User: The target is an EnvC family murein hydrolase activator from Roseobacteraceae: PVAIEAAPLPPATGGGPTPPAPPAAAPEPEPEPAATSRFVRPLDGPILRPYSASNEGIDISAAPGTTVRAAGDGEVAAITQDTDRVPILVIRHADGLLTVYANIRNISVSRGDAVSRGQAVAEVADGDPAFLHFEVRRGFEAVDPDRFLP

The starting design is a 74-residue minibinder: PKLSARKRKEIRTLARKVLEEYRKNGDDDEVTVEVDFPDDDKVFYIDVDLEDEDAEEAEDILAIILDILLRRQQ

Modelled complex:
């Protein structure tokens, strides 16, 4: 049996029944592992020259055109325009740290841009050998990048 | 190879003087700095952010870039 109300209802106001809940979402894949280091490696490759008395950073071997990634969240602080067309990129980070990317080409960011950890920012330039020169600086002081990398 | 401690001090002093000159001559938030290395017959152009909150950082960044450029000359 159906019960019918004698009085007409006013026009429907907003707030009808909620639609059925959507299907339970599967857990999102979390491909981003929990970072165990302050920075990620800007490039995977063999170390040609480590941090030492003769090197202010590390030189990471890779073929020209290999993607260079920002080591961490930050902001582009400087980009050089040198006559050799081999620019240098500097990214500022929290805690007074700077990361420096040299021997690069095809920089895809501009000064003042925010960057995310792991974001592609440039490519390894031509060279013999070809490599990324990567520094971590606290102010002007170079520090061993391995202290900050996985 | 790393530059000598004396050369690095000269770079810091140069960076400070260059940025001070640009601040006096303009009110732009960013400038292109031309750095001439007459001993090496090379000229470099560096885009620098002159925002006042980052004055010491800008000096450090310019000095870092100069350090790298001098070490990379061949």
């Amino acid at each position: 049996p159906v019960a019918i109300e004698a009085a007409p209802l006013p026009p429907a106001t907003g707030g009808g029944p909620t639609p059925p809940a959507p299907p339970a979402a599967a857990p999102e894949p979390e491909p981003e592992p929990a970072a165990t280091s302050r920075f990620v490696r800007p490039l995977d490759g063999p170390i040609l020259r480590p941090y030492s008395a003769s090197n202010e950073g590390i030189d990471i071997s890779a073929a020209p055109g290999t993607t260079v990634r920002a080591a961490g969240d930050g902001e582009v602080a400087a980009i050089t325009q040198d006559t050799d067309r081999v620019p240098i990129l500097v990214i500022r980070h929290a805690d007074g740290l700077l990361t420096v990317y040299a021997n690069i080409r095809n920089i895809s960011v501009s000064r003042g841009d925010a960057v995310s950890r792991g974001q592609a920012v440039a490519e390894v330039a031509d060279g013999d050998p070809a490599f990324l020169h990567f520094e971590v600086r606290r102010g002007f002081e170079a520090v061993d990048p391995d202290r900050f990398l996985p | 190879p790393k530059l000598s401690a004396r050369k690095r001090k000269e770079i810091r002093t140069l960076a400070r003087k260059v940025l001070e000159e640009y601040r006096k001559n303009g009110d732009d938030d960013e400038v292109t700095v031309e750095v001439d290395f007459p001993d090496d017959d090379k000229v470099f152009y560096i885009d620098v952010d002159l925002e006042d909150e980052d004055a010491e950082e800008a000096e450090d960044i310019l000095a870092i870039i100069l350090d790298i450029l001098l070490r990379r000359q061949q």

Where does it sit?

Expert: Its second strand pairs with the target's strand at I79 and Q81. Its second helix lies across the target's I88, V90, L98 and F140, bordered by charged R92, E135 and R137, while its N-terminus reaches the target's S52 to E56 loop. Every structure here, and every gain, loss or tie, is a computational estimate rather than a measurement.

Swapped residues are the binder's, and the partners they touch are the target's. Each round builds on, and is compared with, the best design so far.

User: What do Y22Q and V48M do? Y22, in the first helix, has no stable contact, and V48, in the second strand, grazes R111.

Expert: They are predicted to improve binding, and both carry forward. M48 packs against A78, while Q22 stays off the target. Methionine's longer reach may fill space beside the paired strands, though neither swap is tested alone.

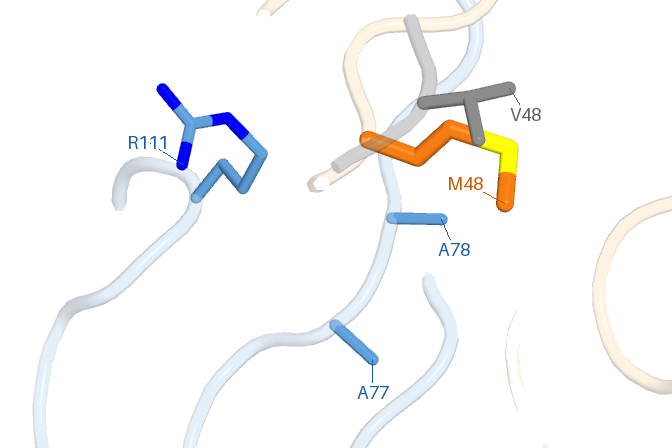
V48M near the target's A77, A78 and R111, with the old side chain gray, the new one orange and target residues blue. These views use one predicted model apiece and draw its polar contacts as dashes; a bond that most other predictions lack is treated as absent in the text.

User: Next come K2R, P38K, K42L and I68R. K2 lies along the S52 loop, P38 has no partner, K42 salt-bridges D84, and I68 rests on I88 and E135.

Expert: Predicted affinity decreases. R2 adds hydrogen bonds to Y51 and A53, R68 bonds with H133 and E135, and K38 touches nothing. L42 loses the salt bridge. That loss, or the cost of putting a charge against nonpolar I88, may outweigh the new bonds.

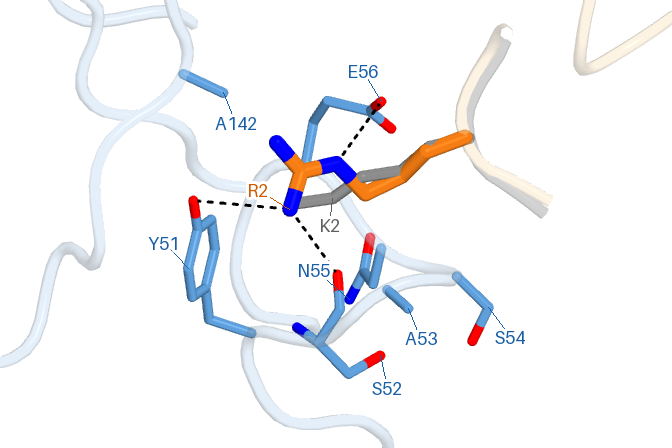
K2R beside the target's Y51 to E56.

User: And D67Y with Q73L, in the second helix? D67 salt-bridges R137 but sits near the like-charged E56. Q73 has no lasting contact.

Expert: The pair scores level with the best design so far and is not kept. Y67 hydrogen-bonds to E56, and L73 only brushes R85. Relieving a repulsion while giving up a salt bridge may be an even trade.

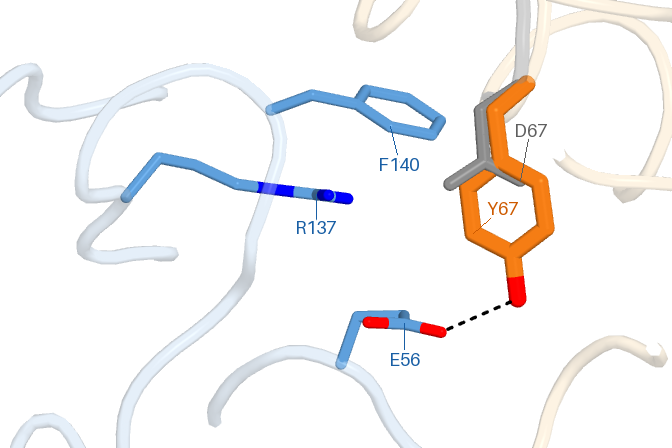
D67Y with the target's E56, R137 and F140.

User: What about I11F, F44W, D47E and D60R? I11 grazes F140 and F44 grazes T83. D47 pairs with I79 and salt-bridges R111, while D60 lies against G139 and F140.

Expert: This set is predicted to impair binding greatly. F11 loses contact, W44 reaches Q81 and D82, and R60 keeps the same neighbors. E47 holds the backbone pairing but loses R111. Its extra length or the charge reversal at 60 could be responsible.

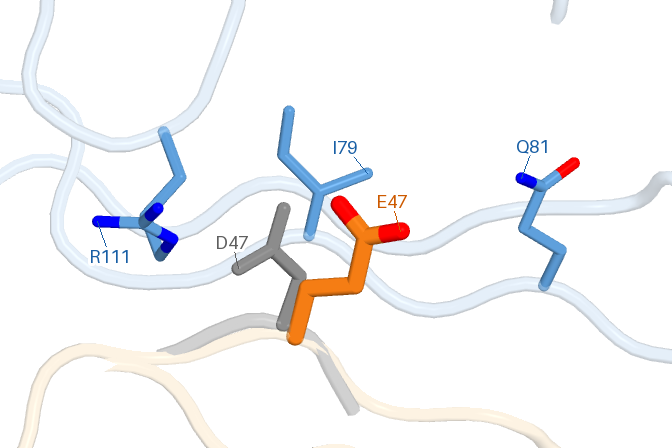
D47E near the target's I79, Q81 and R111.

User: Suppose K2R and D67Y go together, replacing the lysine on the S52 loop and the aspartate paired with R137?

Expert: Predicted affinity is essentially unchanged, so neither stays. R2 bonds to Y51, A53 and E56, and Y67 touches E56 and F140. These gains may only offset the lost bonds to S52 and R137.

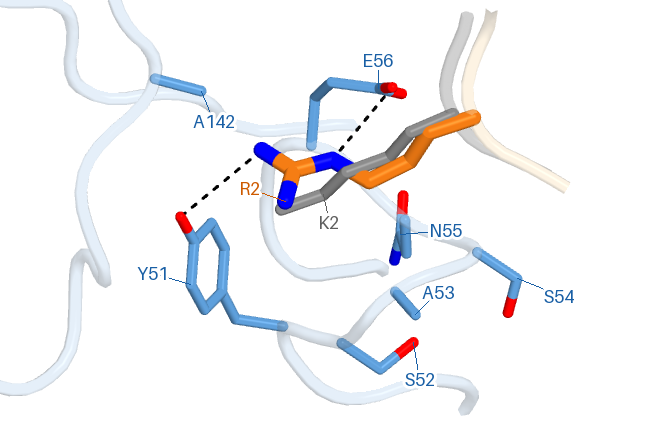
K2R along the target's Y51 to E56 loop.

User: How do F44Y, I46F and R71K fare? F44 skims T83, and I46 skims A78 to T80. R71, in the second helix, lies on E56 and salt-bridges E135.

Expert: They score below the best design so far. Y44 grazes R85, F46 packs against T80, and K71 pairs with E56 instead of E135. The shorter lysine may be unable to serve both acids.

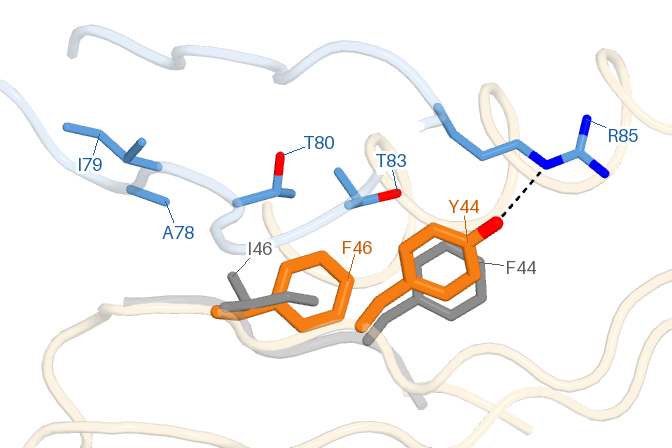
F44Y and I46F near the target's A78 to T80, T83 and R85.

User: Then K2L and Y45K? K2 hydrogen-bonds to S52, and Y45 both pairs with and packs against Q81.

Expert: There is no appreciable change in predicted affinity, and they are set aside. L2 touches only A53, while K45 keeps the backbone bond to Q81. That bond needs no particular side chain, which may explain the tolerance.

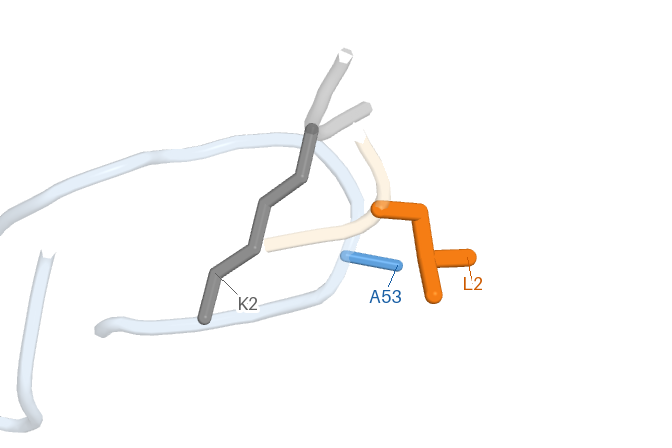
K2L near the target's A53, with the old binder laid onto the new pose.

User: Consider R8Q, R12Y, Y45W and A63L. R8, R12 and A63 surround F140, and Y45 lies on Q81.

Expert: Together they are predicted to impair binding, and the binder shifts position. W45 spreads over Q81 to T83 and L63 still meets F140, but Q8 and Y12 leave it. Losing the first helix's hold on that ring is a plausible cause.

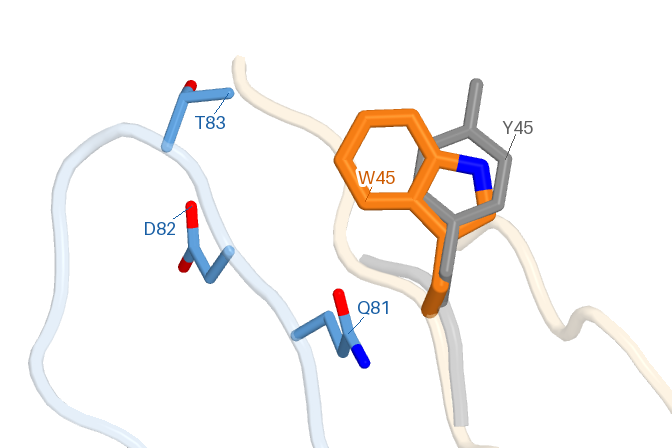
Y45W beside the target's Q81, D82 and T83.

User: What of I64L and I65M, midway along the second helix? I64 touches V100, R137 and F140, and I65 touches T80, I88 and V90.

Expert: Predicted affinity falls. L64 keeps the same partners, while M65 trades I88 for A78 and I79. Both remain nonpolar, so this patch may be sensitive to shape and prefer isoleucine's compact branching.

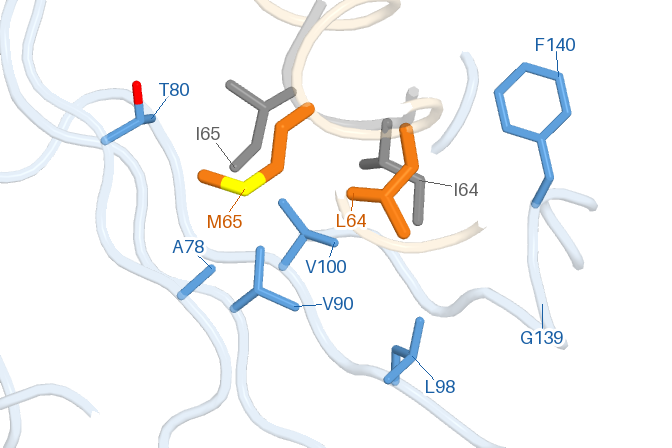
I64L and I65M among the target's A78, T80, V90, L98, V100 and F140.

User: And M48Q with I61M? M48 rests on A78, and I61 on V90 and L98.

Expert: This design scores far below the best design so far. Q48 still meets A78, and M61 exchanges V90 for A77. A polar amide at a nonpolar contact and poorer packing over V90 could each contribute.

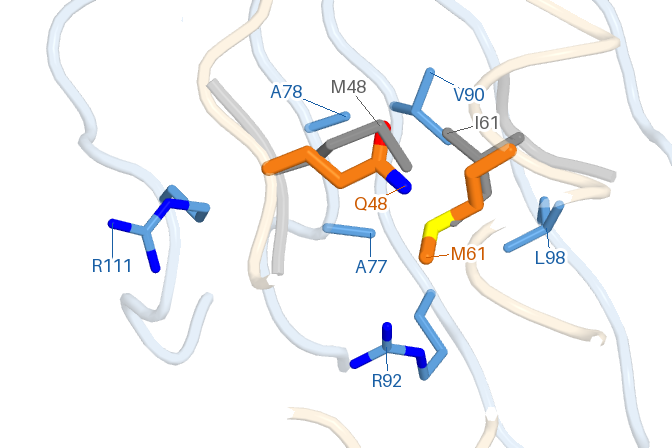
I61M and M48Q near the target's A77, A78, V90 and L98.

User: What happens with P1N, K2R and R8K? P1 brushes A53 and S54, K2 bonds to S52, and R8 lies on F140 near the like-charged R137.

Expert: Predicted affinity increases, and all three are kept. N1 grazes R49 and S54. R2 hydrogen-bonds to Y51 and the backbone of S52, A53 and N55. K8 retains F140 and gains a salt bridge to E56. Earlier designs with K2R showed no gain, so its neighbors probably matter.

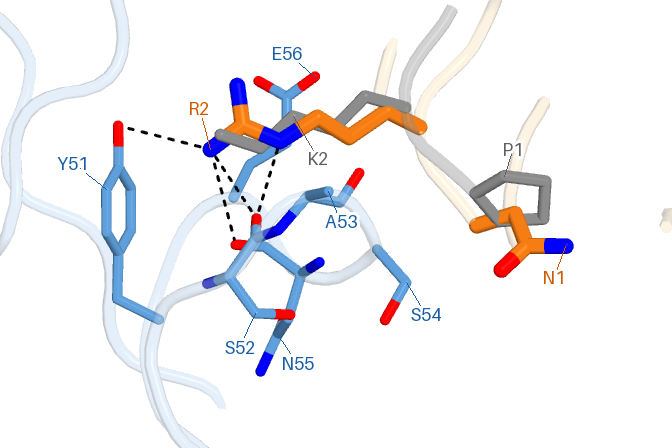
K2R and P1N against the target's Y51 to E56.

User: Now F44Y, D52N, E53M and R72K. F44 touches D82, the loop residues D52 and E53 have no stable partners, and R72 contacts V86 and I88.

Expert: The result scores above the best design so far and replaces it. N52 makes a backbone hydrogen bond with R92, and M53 packs against A77 and R92. Y44 and K72 make only glancing contacts. The binder's E30 and V31 also engage R111. Bringing an idle loop into the interface may explain the gain.

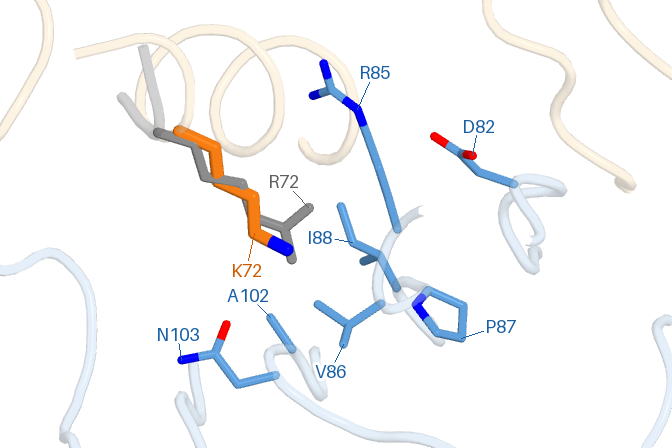
R72K near the target's V86, I88 and N103.

User: How about N1W, K8Y and E30W? N1 now shares a backbone bond with S54, K8 salt-bridges E56, and E30, in the first strand, salt-bridges R111.

Expert: Predicted affinity drops sharply. W1 loses contact. Y8 and W30 still touch F140 and R111 respectively, but neutral rings cannot form salt bridges. The binder's V31 and T32 also let go of R111, so lost polar contacts are the likely cost.

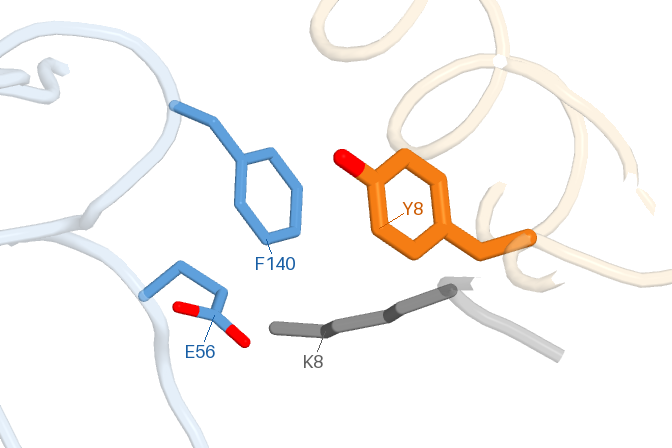
K8Y with the target's E56 and F140.

User: What do Y45A, E51D and I64F bring? Y45 lies on Q81, E51 grazes R92, and I64 sits against V100, R137 and F140.

Expert: They are predicted to impair binding. A45 keeps only its backbone bond, D51 has no partner, and F64 adds V90 and L98. More contacts need not mean a better fit: the ring may crowd the interface, and the binder's E30 and V31 lose R111.

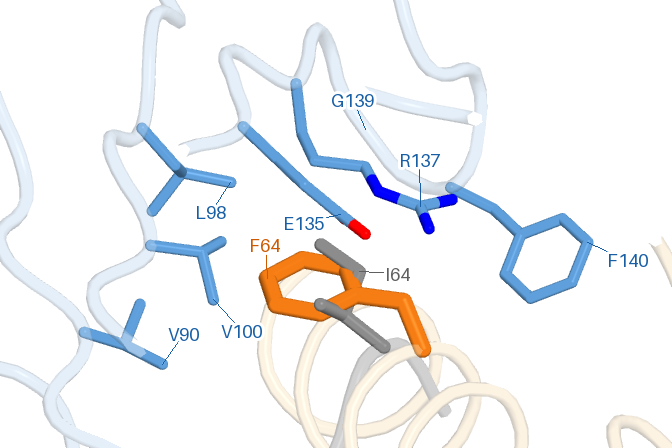
I64F among the target's V90, L98, V100, R137 and F140.

User: Take I46F and R71K on this background. I46 lightly touches A78 to T80, and R71 spans E56 and E135.

Expert: The decrease in predicted affinity is large. F46 meets T80, while K71 loses E135 and scarcely reaches E56. The binder's N1 and R2 also lose backbone bonds, suggesting a loosened hold on the S52 loop.

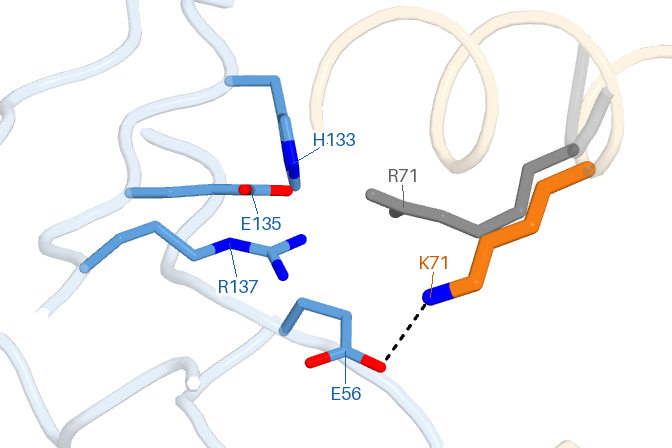
R71K near the target's E56, H133, E135 and R137.

User: And D67Y with R71K, where the old residues salt-bridge R137 and E135 respectively?

Expert: The pair scores below the best design so far. Both new residues bond to E56, and the binder's K8 loses its bridge there. D67Y was tolerated in earlier designs, so suspicion falls on R71K or on losing both original bridges together.

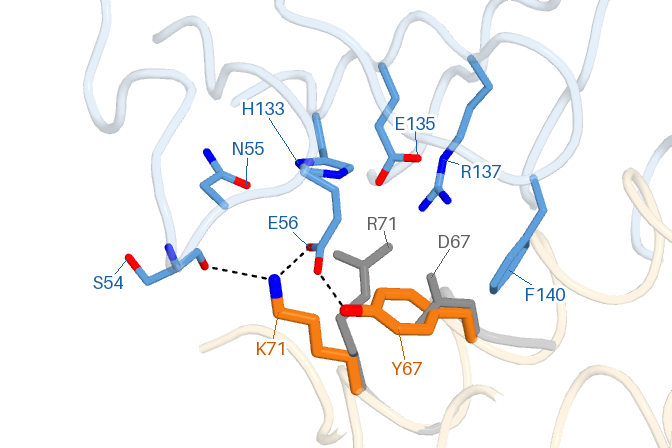
R71K and D67Y around the target's E56, E135, R137 and F140.

User: What about K8L, E57A and R71Y? The old side chains salt-bridge E56, R92 and E135, in that order.

Expert: They are predicted to impair binding severely. L8 keeps F140, but A57 and Y71 have no stable contact. Stripping these charge pairs from the rim probably costs more than the binder's K72 recovers by reaching E56.

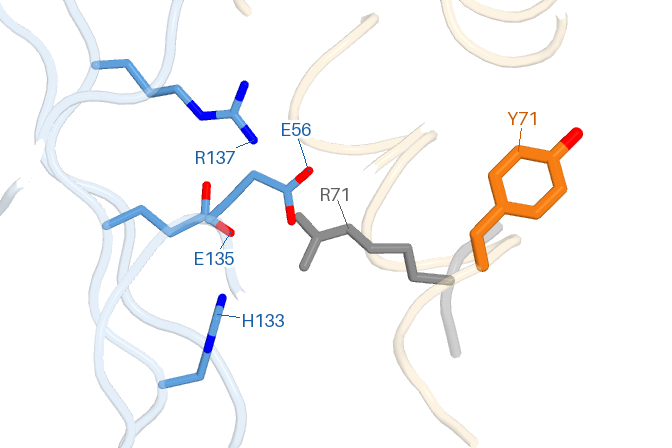
R71Y near the target's E56, H133, E135 and R137.

User: And T13E with R71K? T13, in the first helix, has no partner, while R71 meets E56 and E135.

Expert: Predicted affinity decreases. E13 stays off the target, and K71 pairs with E56 but loses E135. This is the clearest hint that arginine's reach matters, although T13E could affect the binder itself.

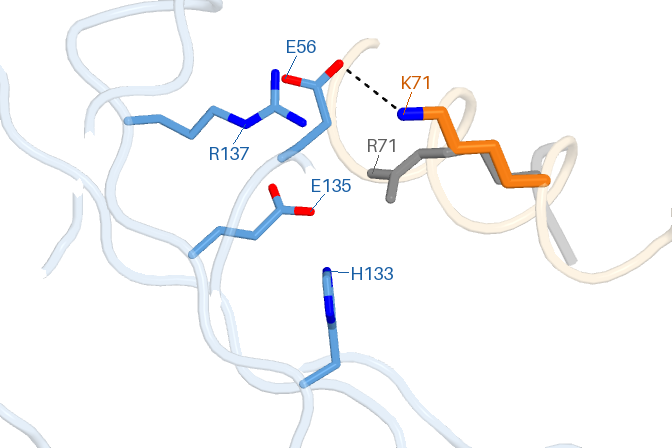
R71K beside the target's E56, H133, E135 and R137.

User: How do T32D and I65L fare? T32 hydrogen-bonds to R111, and I65 rests on I88 and V90.

Expert: They score below the best design so far. L65 keeps its partners and adds T80. Despite its negative charge, D32 fails to engage R111, and the binder's E30 and V31 lose it too. That loss or leucine's different shape may be responsible.

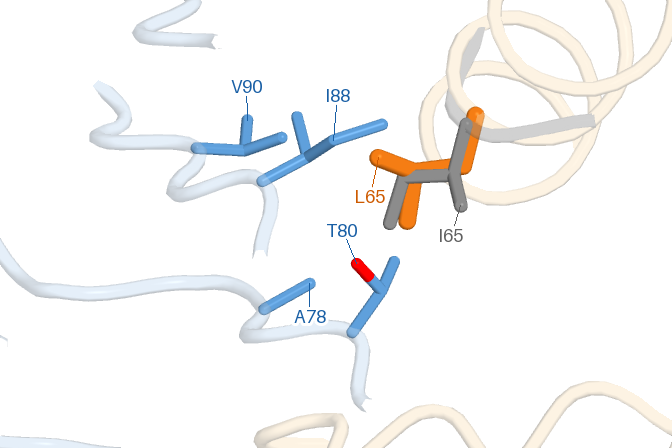
I65L among the target's A78, T80, I88 and V90.

User: Which design is best overall?

Expert: The one from round twelve, which scores far above the start and has a confidently predicted interface. It carries P1N, K2R, R8K, Y22Q, F44Y, V48M, D52N, E53M and R72K.

Its sequence is: NRLSARKKKEIRTLARKVLEEQRKNGDDDEVTVEVDFPDDDKVYYIDMDLENMDAEEAEDILAIILDILLRKQQ

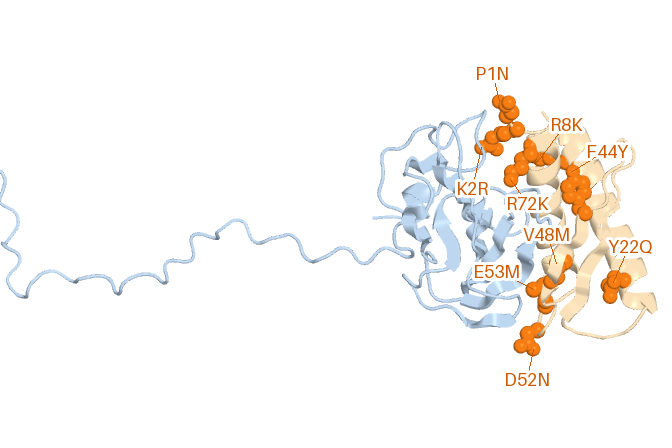
The final complex, with the target pale blue, the binder pale orange and side chains that differ from the start as orange spheres.

User: So what does this target want from a binder?

Expert: The predictions favor a strand whose backbone at 45, 47 and 49 pairs with the target's Q81, I79 and A77. Beside it, they favor isoleucines at binder positions 61, 64, 65 and 68, covering the target's I88, V90, L98 and V100.

Around that core, they favor matched charges: the binder's K8 with the target's E56, R71 with E135, E57 with R92, and E30 and D47 with R111. The best design also has R2 bonding to the target's S52 loop, R12 against F140 and M53 over A77 and R92.

They disfavor reshaping the core isoleucines, replacing charged rim residues that anchor the first helix or strand with aromatics, and shortening R71 to lysine. Since swaps always come in groups, each single-position preference remains an inference.